A binder at this site had to cover a chemically mixed surface, where leucine, valine, methionine and tyrosine side chains lay among acidic and other polar groups. The problem was to bury the nonpolar parts without leaving their polar neighbours cut off from both water and hydrogen-bond partners. The target was NADH dehydrogenase [ubiquinone] 1 alpha subcomplex subunit 5 from Anthophila, and the binder was a helical minibinder of 94 residues. All structures were predicted, and the binding outcomes were computed from them rather than measured.

Target sequence: MAKVLKKTTGLTGLAVCEYPREKLRIIYDRILRVIVHFPKDYVYRKAVEDLAKERKNIIEQNEDVAVIEQKIGQGQIEEVIISAQGELSLIQDMLSQKPWENLMEQAPPNQWAWPPHK

Starting binder sequence: SEEEKRKEREKLRKEFRKKLEEALEESGGSAKEFKRKMEEALKEIFSSERFKEILKIMKRTLEAMFENASPEQLKELARILWFMVSHIINMVIN

Backbone model:
């Protein structure tokens, strides 16, 4: 018989997603593909990689959306999808603007004789 | 209007940057104190329900960053947080 979809999320502005597991997996795959272009020791990259890999594993090992929602612990899967889409948007913007490069400009190595405490 | 939205975005970025700079200085190299001060600043500046919902979205990543960061990485954390919050302001006030 046809899979019974929930009729509403109960949240204003949050529509039911018909294929939430597949959509969420695709988004985390994209996140992992983009994040590898960040510096390997960038703390944001590590946090994103760990979270995305953990959530992909939950999605792959569970067919029941309610179990996925429980294990992720971030509300309905439609909320998780919006969160993942927002994270991907941020990641793509960061890759374009490369904020890690600006941090390197604050302590020039050969001119650190000022401050003279060294 | 678009001009009003632009001014609102800039006002929020200014307020957050001020809090971010204060927290970085006052935390004395302590990531725990920096996190605490930034959590207070986010609640103070971004009190609307729409901002609260979007900030919840970032919460897991922020927690993981603070758990993995060394004291030497506080400026890196501050810059990442600045970028994340600026991005969210653009998303919410479009």
């Amino acid at each position: 018989m046809a899979k019974v979809l929930k009729k509403t999320t109960g949240l204003t502005g949050l529509a039911v997603c018909e294929y939430p597991r597949e959509k969420l997996r695709i988004i985390y795959d994209r996140i992992l593909r983009v994040i590898v272009h960040f510096p390997k020791d960038y703390v944001y990259r590590k946090a994103v990689e760990d979270l995305a890999k953990e959530r992909k594993n939950i999605i792959e090992q569970n067919e029941d959306v309610a179990v996925i929602e429980q294990k992720i612990g971030q509300g309905q899967i439609e909320e998780v999808i919006i969160s993942a889409q927002g994270e991907l948007s941020l990641i793509q913007d960061m890759l374009s603007q490369k904020p890690w490069e600006n941090l390197m400009e604050q302590a020039p190595p050969n001119q650190w004789a000022w401050p003279p405490h060294k | 209007s678009e001009e009003e939205k632009r001014k609102e975005r800039e006002k929020l970025r200014k307020e957050f940057r001020k809090k971010l700079e204060e927290a970085l200085e006052e935390s004395g190299g302590s990531a725990k104190e920096f996190k605490r001060k930034m959590e207070e600043a986010l609640k103070e500046i971004f009190s609307s329900e729409r901002f609260k919902e979007i900030l919840k979205i970032m919460k897991r990543t922020l927690e993981a960053m603070f758990e993995n960061a060394s004291p030497e990485q506080l400026k890196e954390l501050a810059r990442i947080l600045w970028f994340m919050v600026s991005h969210i302001i653009n998303m919410v006030i479009n």

Each trial was made on, and compared with, the best design up to that point, called the template.

The first trial put alanine in place of Ile57 and glutamine in place of Asn68, both on binder helix 3, and the variant was predicted to bind more tightly. Ala57 still lay against target Ser83, but its backbone hydrogen bond moved from Ser83 to Gln74. Gln68 extended a light contact with target Val43 and Lys46 to Ala47 and Asp50. Less bulk at one position or more reach at the other may have helped, although neither swap was isolated. Both entered the template.

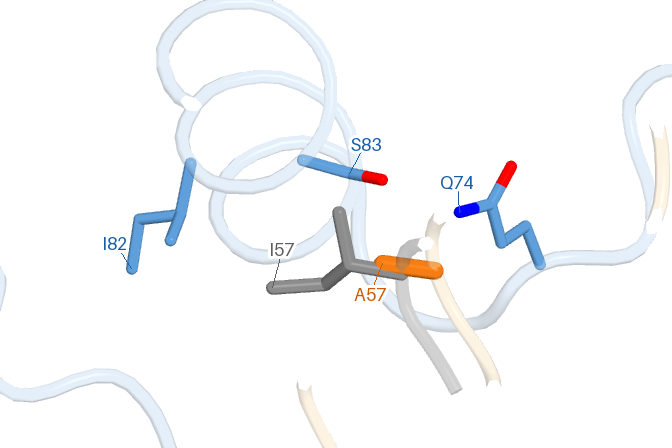
Alanine (orange) in place of binder Ile57 (gray), with target Gln74, Ile82 and Ser83 in blue. Each close-up shows one of several predicted models, with close polar atoms joined by dashes; the text goes by what most predictions agree on, which may be fewer bonds.

Alanine in place of Leu24, together with aspartate in place of Glu25, came out behind in the prediction. These positions on binder helix 1 had no consistent contact with the target before or after, so direct contacts did not explain the loss. Weaker internal packing or aspartate's lower helix propensity may have contributed.

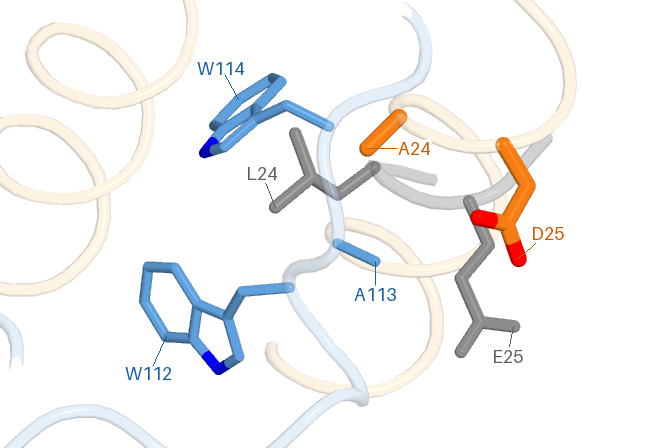
Alanine in place of Leu24 and aspartate in place of Glu25, with target Trp112, Ala113 and Trp114.

Tyrosine in place of Phe83, on binder helix 4, was expected to reduce affinity sharply. The phenylalanine had rested against target Met94, Gln97 and Pro99. Tyrosine kept the last two but left Met94 and touched Trp114 and Pro116. The added hydroxyl was probably hard to accommodate on this largely nonpolar patch and displaced the ring.

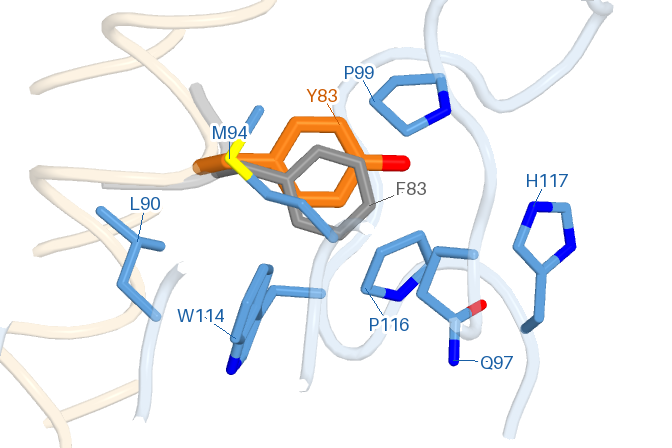
Tyrosine in place of Phe83, with target residues including Met94, Gln97, Pro99 and Trp114.

With aspartate in place of Gln68, the binder was predicted to bind worse. Glutamine had brushed target Val43, Lys46, Ala47 and Asp50, whereas aspartate held no lasting contact. Its shorter reach and possible repulsion from Asp50 were both plausible causes, and the template kept Gln68.

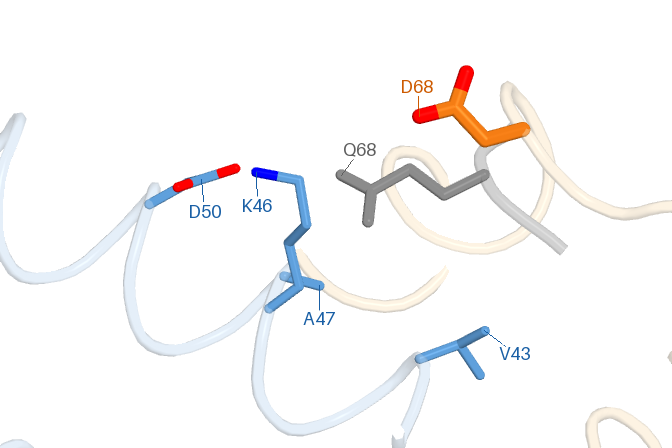
Aspartate in place of Gln68, with target Val43, Lys46, Ala47 and Asp50.

Leucine in place of Met65, on helix 3, gave a variant predicted to bind more weakly. Leucine retained methionine's contacts with target Val43 and Tyr44 and added Ala47, so no lost contact accounted for the result. The flexible, unbranched methionine may simply have fitted this surface more comfortably.

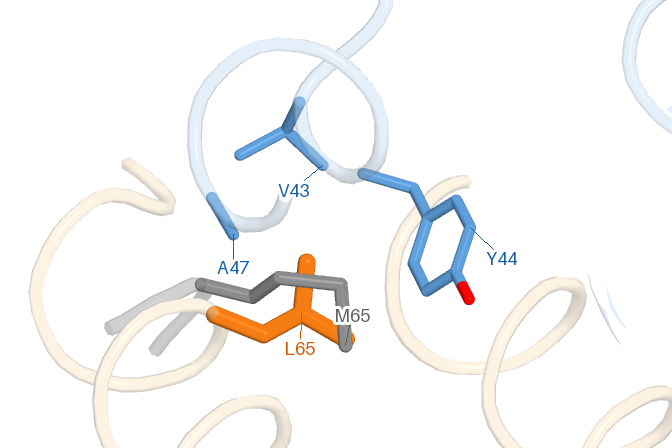
Leucine in place of Met65, with target Val43, Tyr44 and Ala47.

The sixth trial combined phenylalanine in place of Met58 with histidine in place of Thr61, both on helix 3, and came out far behind in the prediction. Phe58 kept the contact with target Leu90 and added Glu87. His61 preserved threonine's hydrogen bond to target Glu87 and met Ala47, Val48 and Leu51, but lost Tyr44. Binder Arg60 also lost a hydrogen bond to the backbone of target Ile72. Two rings a helical turn apart may have crowded the interface, though the loss could not be assigned to either.

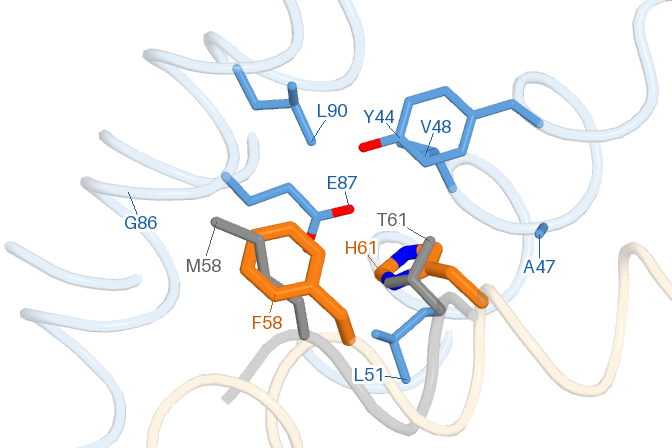
Histidine in place of Thr61 and phenylalanine in place of Met58, with target residues including Tyr44, Leu51, Glu87 and Leu90.

Glutamine in place of Met84, on helix 4, was expected to reduce affinity greatly. Both side chains touched target Leu90, but glutamine brought a polar amide to that hydrocarbon surface, probably at a cost in desolvation. Other contacts also fell away, including the hydrogen bond from binder Glu76 to the backbone of target Val43.

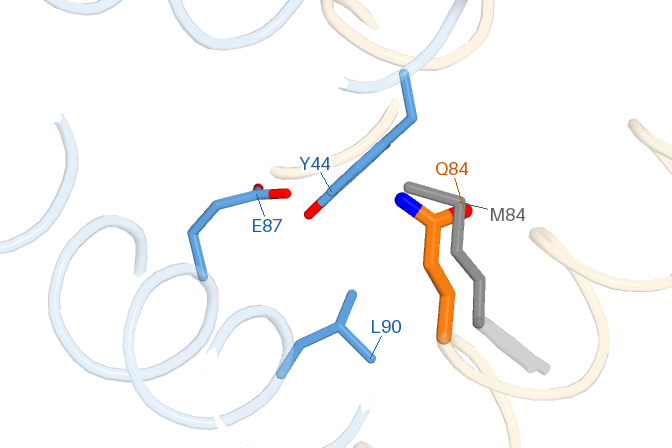
Glutamine in place of Met84, with target Tyr44, Glu87 and Leu90.

A helix 4 variant with glutamine in place of Phe83 and lysine in place of His87 was predicted to bind far worse. In the template, Phe83 covered target Met94, Gln97 and Pro99, while His87 lay against Leu90 and hydrogen-bonded to Ser89 and Asp93. The variant could not be placed reliably on the target, so its contacts were unknown, as was the share of each swap in the loss.

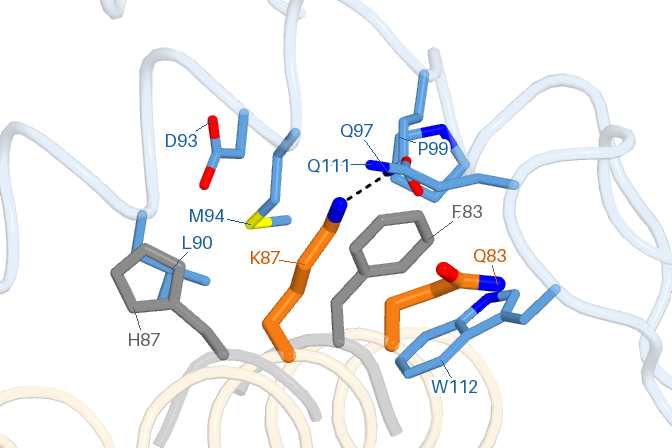
Lysine in place of His87 and glutamine in place of Phe83, with target residues including Leu90, Asp93, Met94 and Gln97.

Leucine in place of Glu76, near the start of helix 4, came out far behind in the prediction. Glutamate had lain against target Tyr42 and Val43 and accepted a hydrogen bond from the Val43 backbone. Leucine could not make that bond, and the binder adopted a different pose in which Leu76 met target Gln97. This suggested that the carboxylate helped set the binder's position.

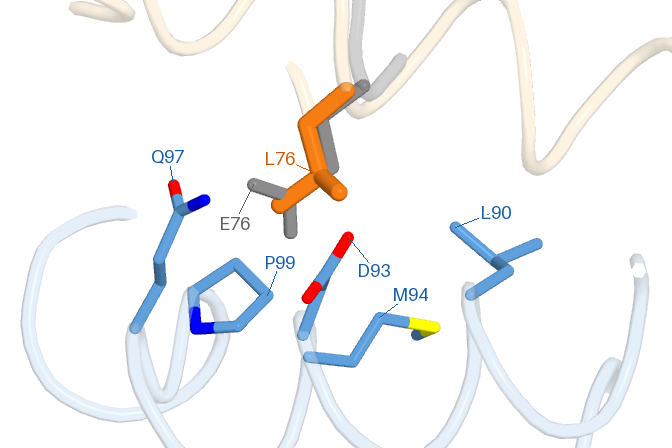
Leucine in place of Glu76, with the old binder laid onto the new pose and target Leu90, Asp93, Met94, Gln97 and Pro99 drawn.

Valine in place of Met84 was expected to enhance affinity. Valine kept the contact with target Leu90, and binder Thr61 gained packing against target Ala47, Val48 and Glu87, although some contacts were lost, including the hydrogen bond from binder His87 to target Ser89. Read alongside the glutamine trial, this suggested that position 84 needed nonpolar character more than length. Val84 was carried forward.

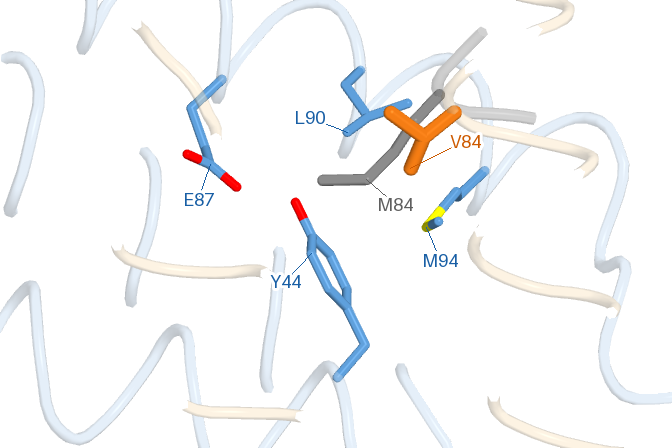
Valine in place of Met84, with target Tyr44, Glu87, Leu90 and Met94.

With lysine in place of Ile80, on helix 4, the binder was predicted to bind much more weakly. Isoleucine had nestled against target Tyr42 and Tyr44, and no dependable arrangement of the complex emerged for the variant. The likely difficulty was burying a charge where a nonpolar side chain had met two aromatic residues.

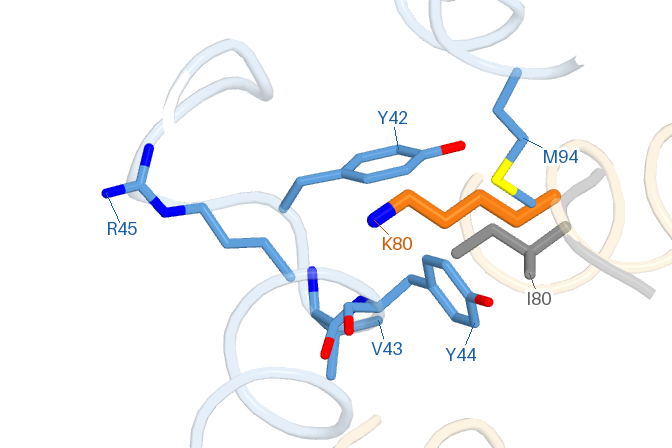
Lysine in place of Ile80, with the variant laid onto the earlier design's pose and target Tyr42, Val43, Tyr44, Arg45 and Met94 drawn.

Glutamine in place of Phe83 and lysine in place of His87, now on the Val84 template, again came out far behind in the prediction. Gln83 touched target Met94 and hydrogen-bonded to Gln97, but gave up phenylalanine's broad coverage, which had included Leu90, Pro99 and Trp114. Lys87 replaced histidine's hydrogen bond to target Asp93 with a salt bridge and also bonded to Ser89. The new polar interactions apparently did not make up for removing the two rings.

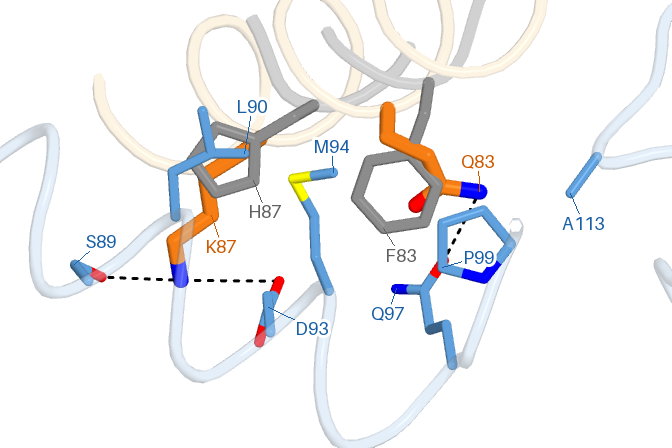
Glutamine in place of Phe83 and lysine in place of His87, with target residues including Ser89, Asp93, Met94 and Gln97.

Valine in place of Ala57 was expected to reduce affinity by a large margin. Alanine had touched target Ser83, and valine touched Gln74 as well. Elsewhere, binder Glu53 came close to the similarly charged target Glu79. A β-branched side chain may have fitted poorly here or suited the helix less well, a reading consistent with the first trial, in which isoleucine was removed.

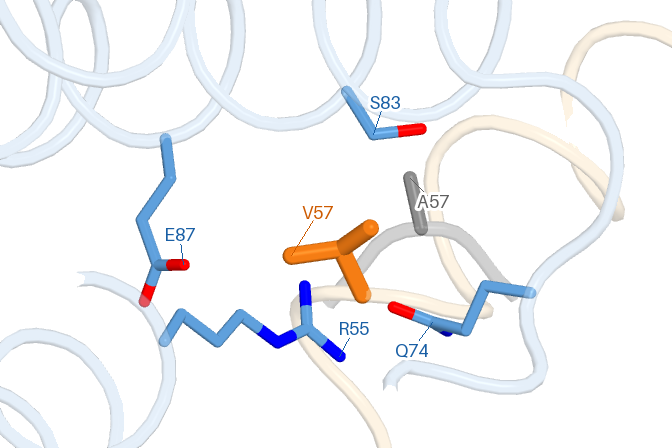
Valine in place of Ala57, with target Arg55, Gln74, Ser83 and Glu87.

Histidine in place of Met58 produced a binder predicted to bind better. Methionine had contacted only target Leu90, while histidine lay across Gly86, Glu87 and Leu90 and hydrogen-bonded to Glu87. The imidazole seemed to suit this boundary between nonpolar and acidic surface, offering a hydrogen-bond donor that neither methionine nor phenylalanine had. His58 joined the template.

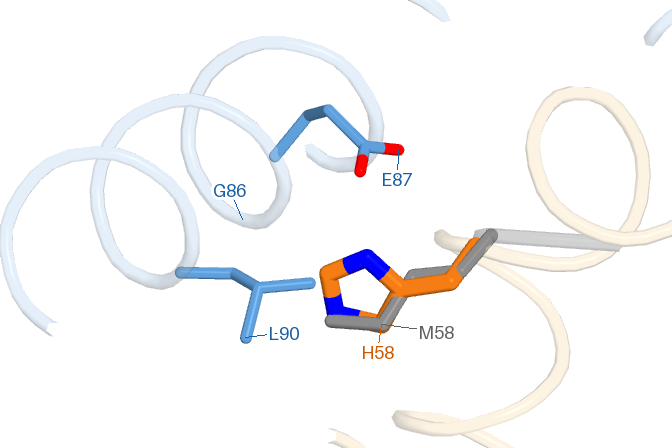
Histidine in place of Met58, with target Gly86, Glu87 and Leu90.

Serine in place of Arg17, on helix 1, left predicted binding essentially unchanged. Arginine had leaned on Trp114 in a target loop, and serine touched the nearby Trp112 instead. Neither the length nor the charge of arginine appeared necessary, but the swap offered no clear gain and was not kept.

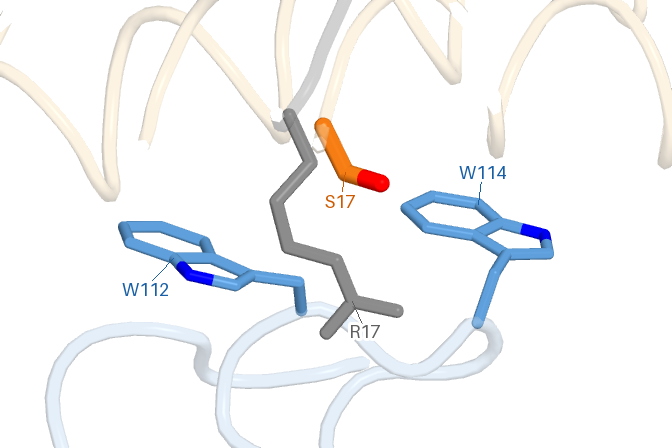
Serine in place of Arg17, with target Trp112 and Trp114.

Methionine in place of Arg17 came out about level with the template in the prediction. It too exchanged target Trp114 for Trp112, so a flexible nonpolar chain seemed to bring no advantage beside these tryptophans.

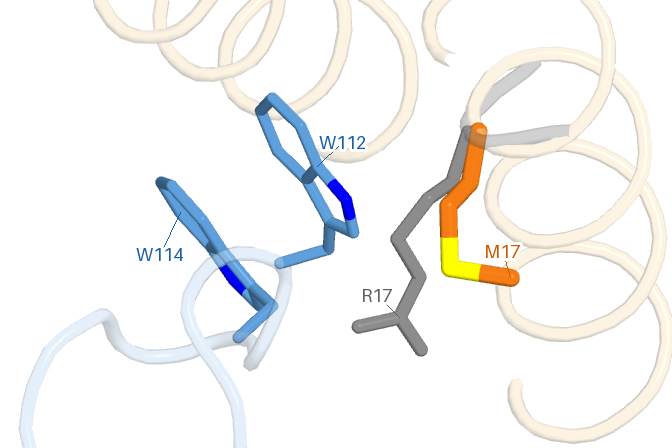
Methionine in place of Arg17, with target Trp112 and Trp114.

Phenylalanine in place of Arg17 was expected to have little effect on affinity. Its contact likewise moved from target Trp114 to Trp112, and binder Arg79 gained a hydrogen bond to the backbone of target Pro99. Similar outcomes from such different side chains suggested a tolerant position, and Arg17 stayed.

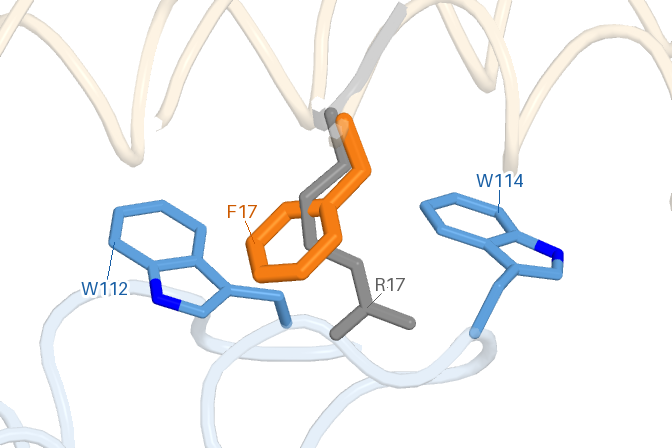
Phenylalanine in place of Arg17, with target Trp112 and Trp114.

The best design overall came from the fourteenth trial and was predicted to bind far more tightly than the starting binder. It carried alanine in place of Ile57, histidine in place of Met58, glutamine in place of Asn68 and valine in place of Met84.

Final binder sequence: SEEEKRKEREKLRKEFRKKLEEALEESGGSAKEFKRKMEEALKEIFSSERFKEILKAHKRTLEAMFEQASPEQLKELARILWFVVSHIINMVIN

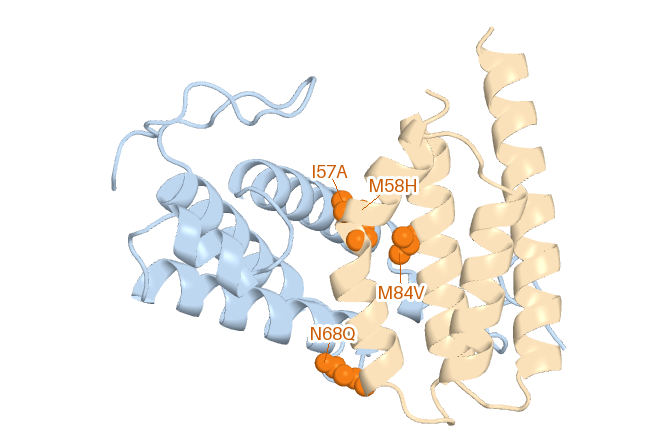
The whole final complex, with the target in pale blue, the binder in pale orange and the side chains that differ from the start as orange spheres.

Taken together, the predictions favored an interface carried by binder helices 3 and 4. On helix 4 they favored a nonpolar centre, with Ile80 against target Tyr42 and Tyr44, Phe83 across target Leu90, Met94, Gln97 and Pro99, and a compact Val84 on target Leu90. Hydrogen bonds flanked this centre, from binder Glu76 to the backbone of target Val43 and from binder His87 to target Asp93, although His87 was never varied alone. On helix 3 they favored a small Ala57 against target Ser83, His58 and Thr61 as hydrogen-bond partners for target Glu87, a flexible Met65 on target Val43 and Tyr44, and a neutral Gln68, which in the final model hydrogen-bonded to target Asp50.

Binder position 17 accepted every side chain tried. The predictions argued against polar or charged groups at binder positions 80, 83 and 84, leucine at 65 or 76, β-branching at 57, aspartate at 68, rings at 58 and 61 together, and the paired shortening of Leu24 and Glu25. Additional contacts alone were a poor guide, and the favored side chains were those whose size and polarity appeared to match the surface they faced.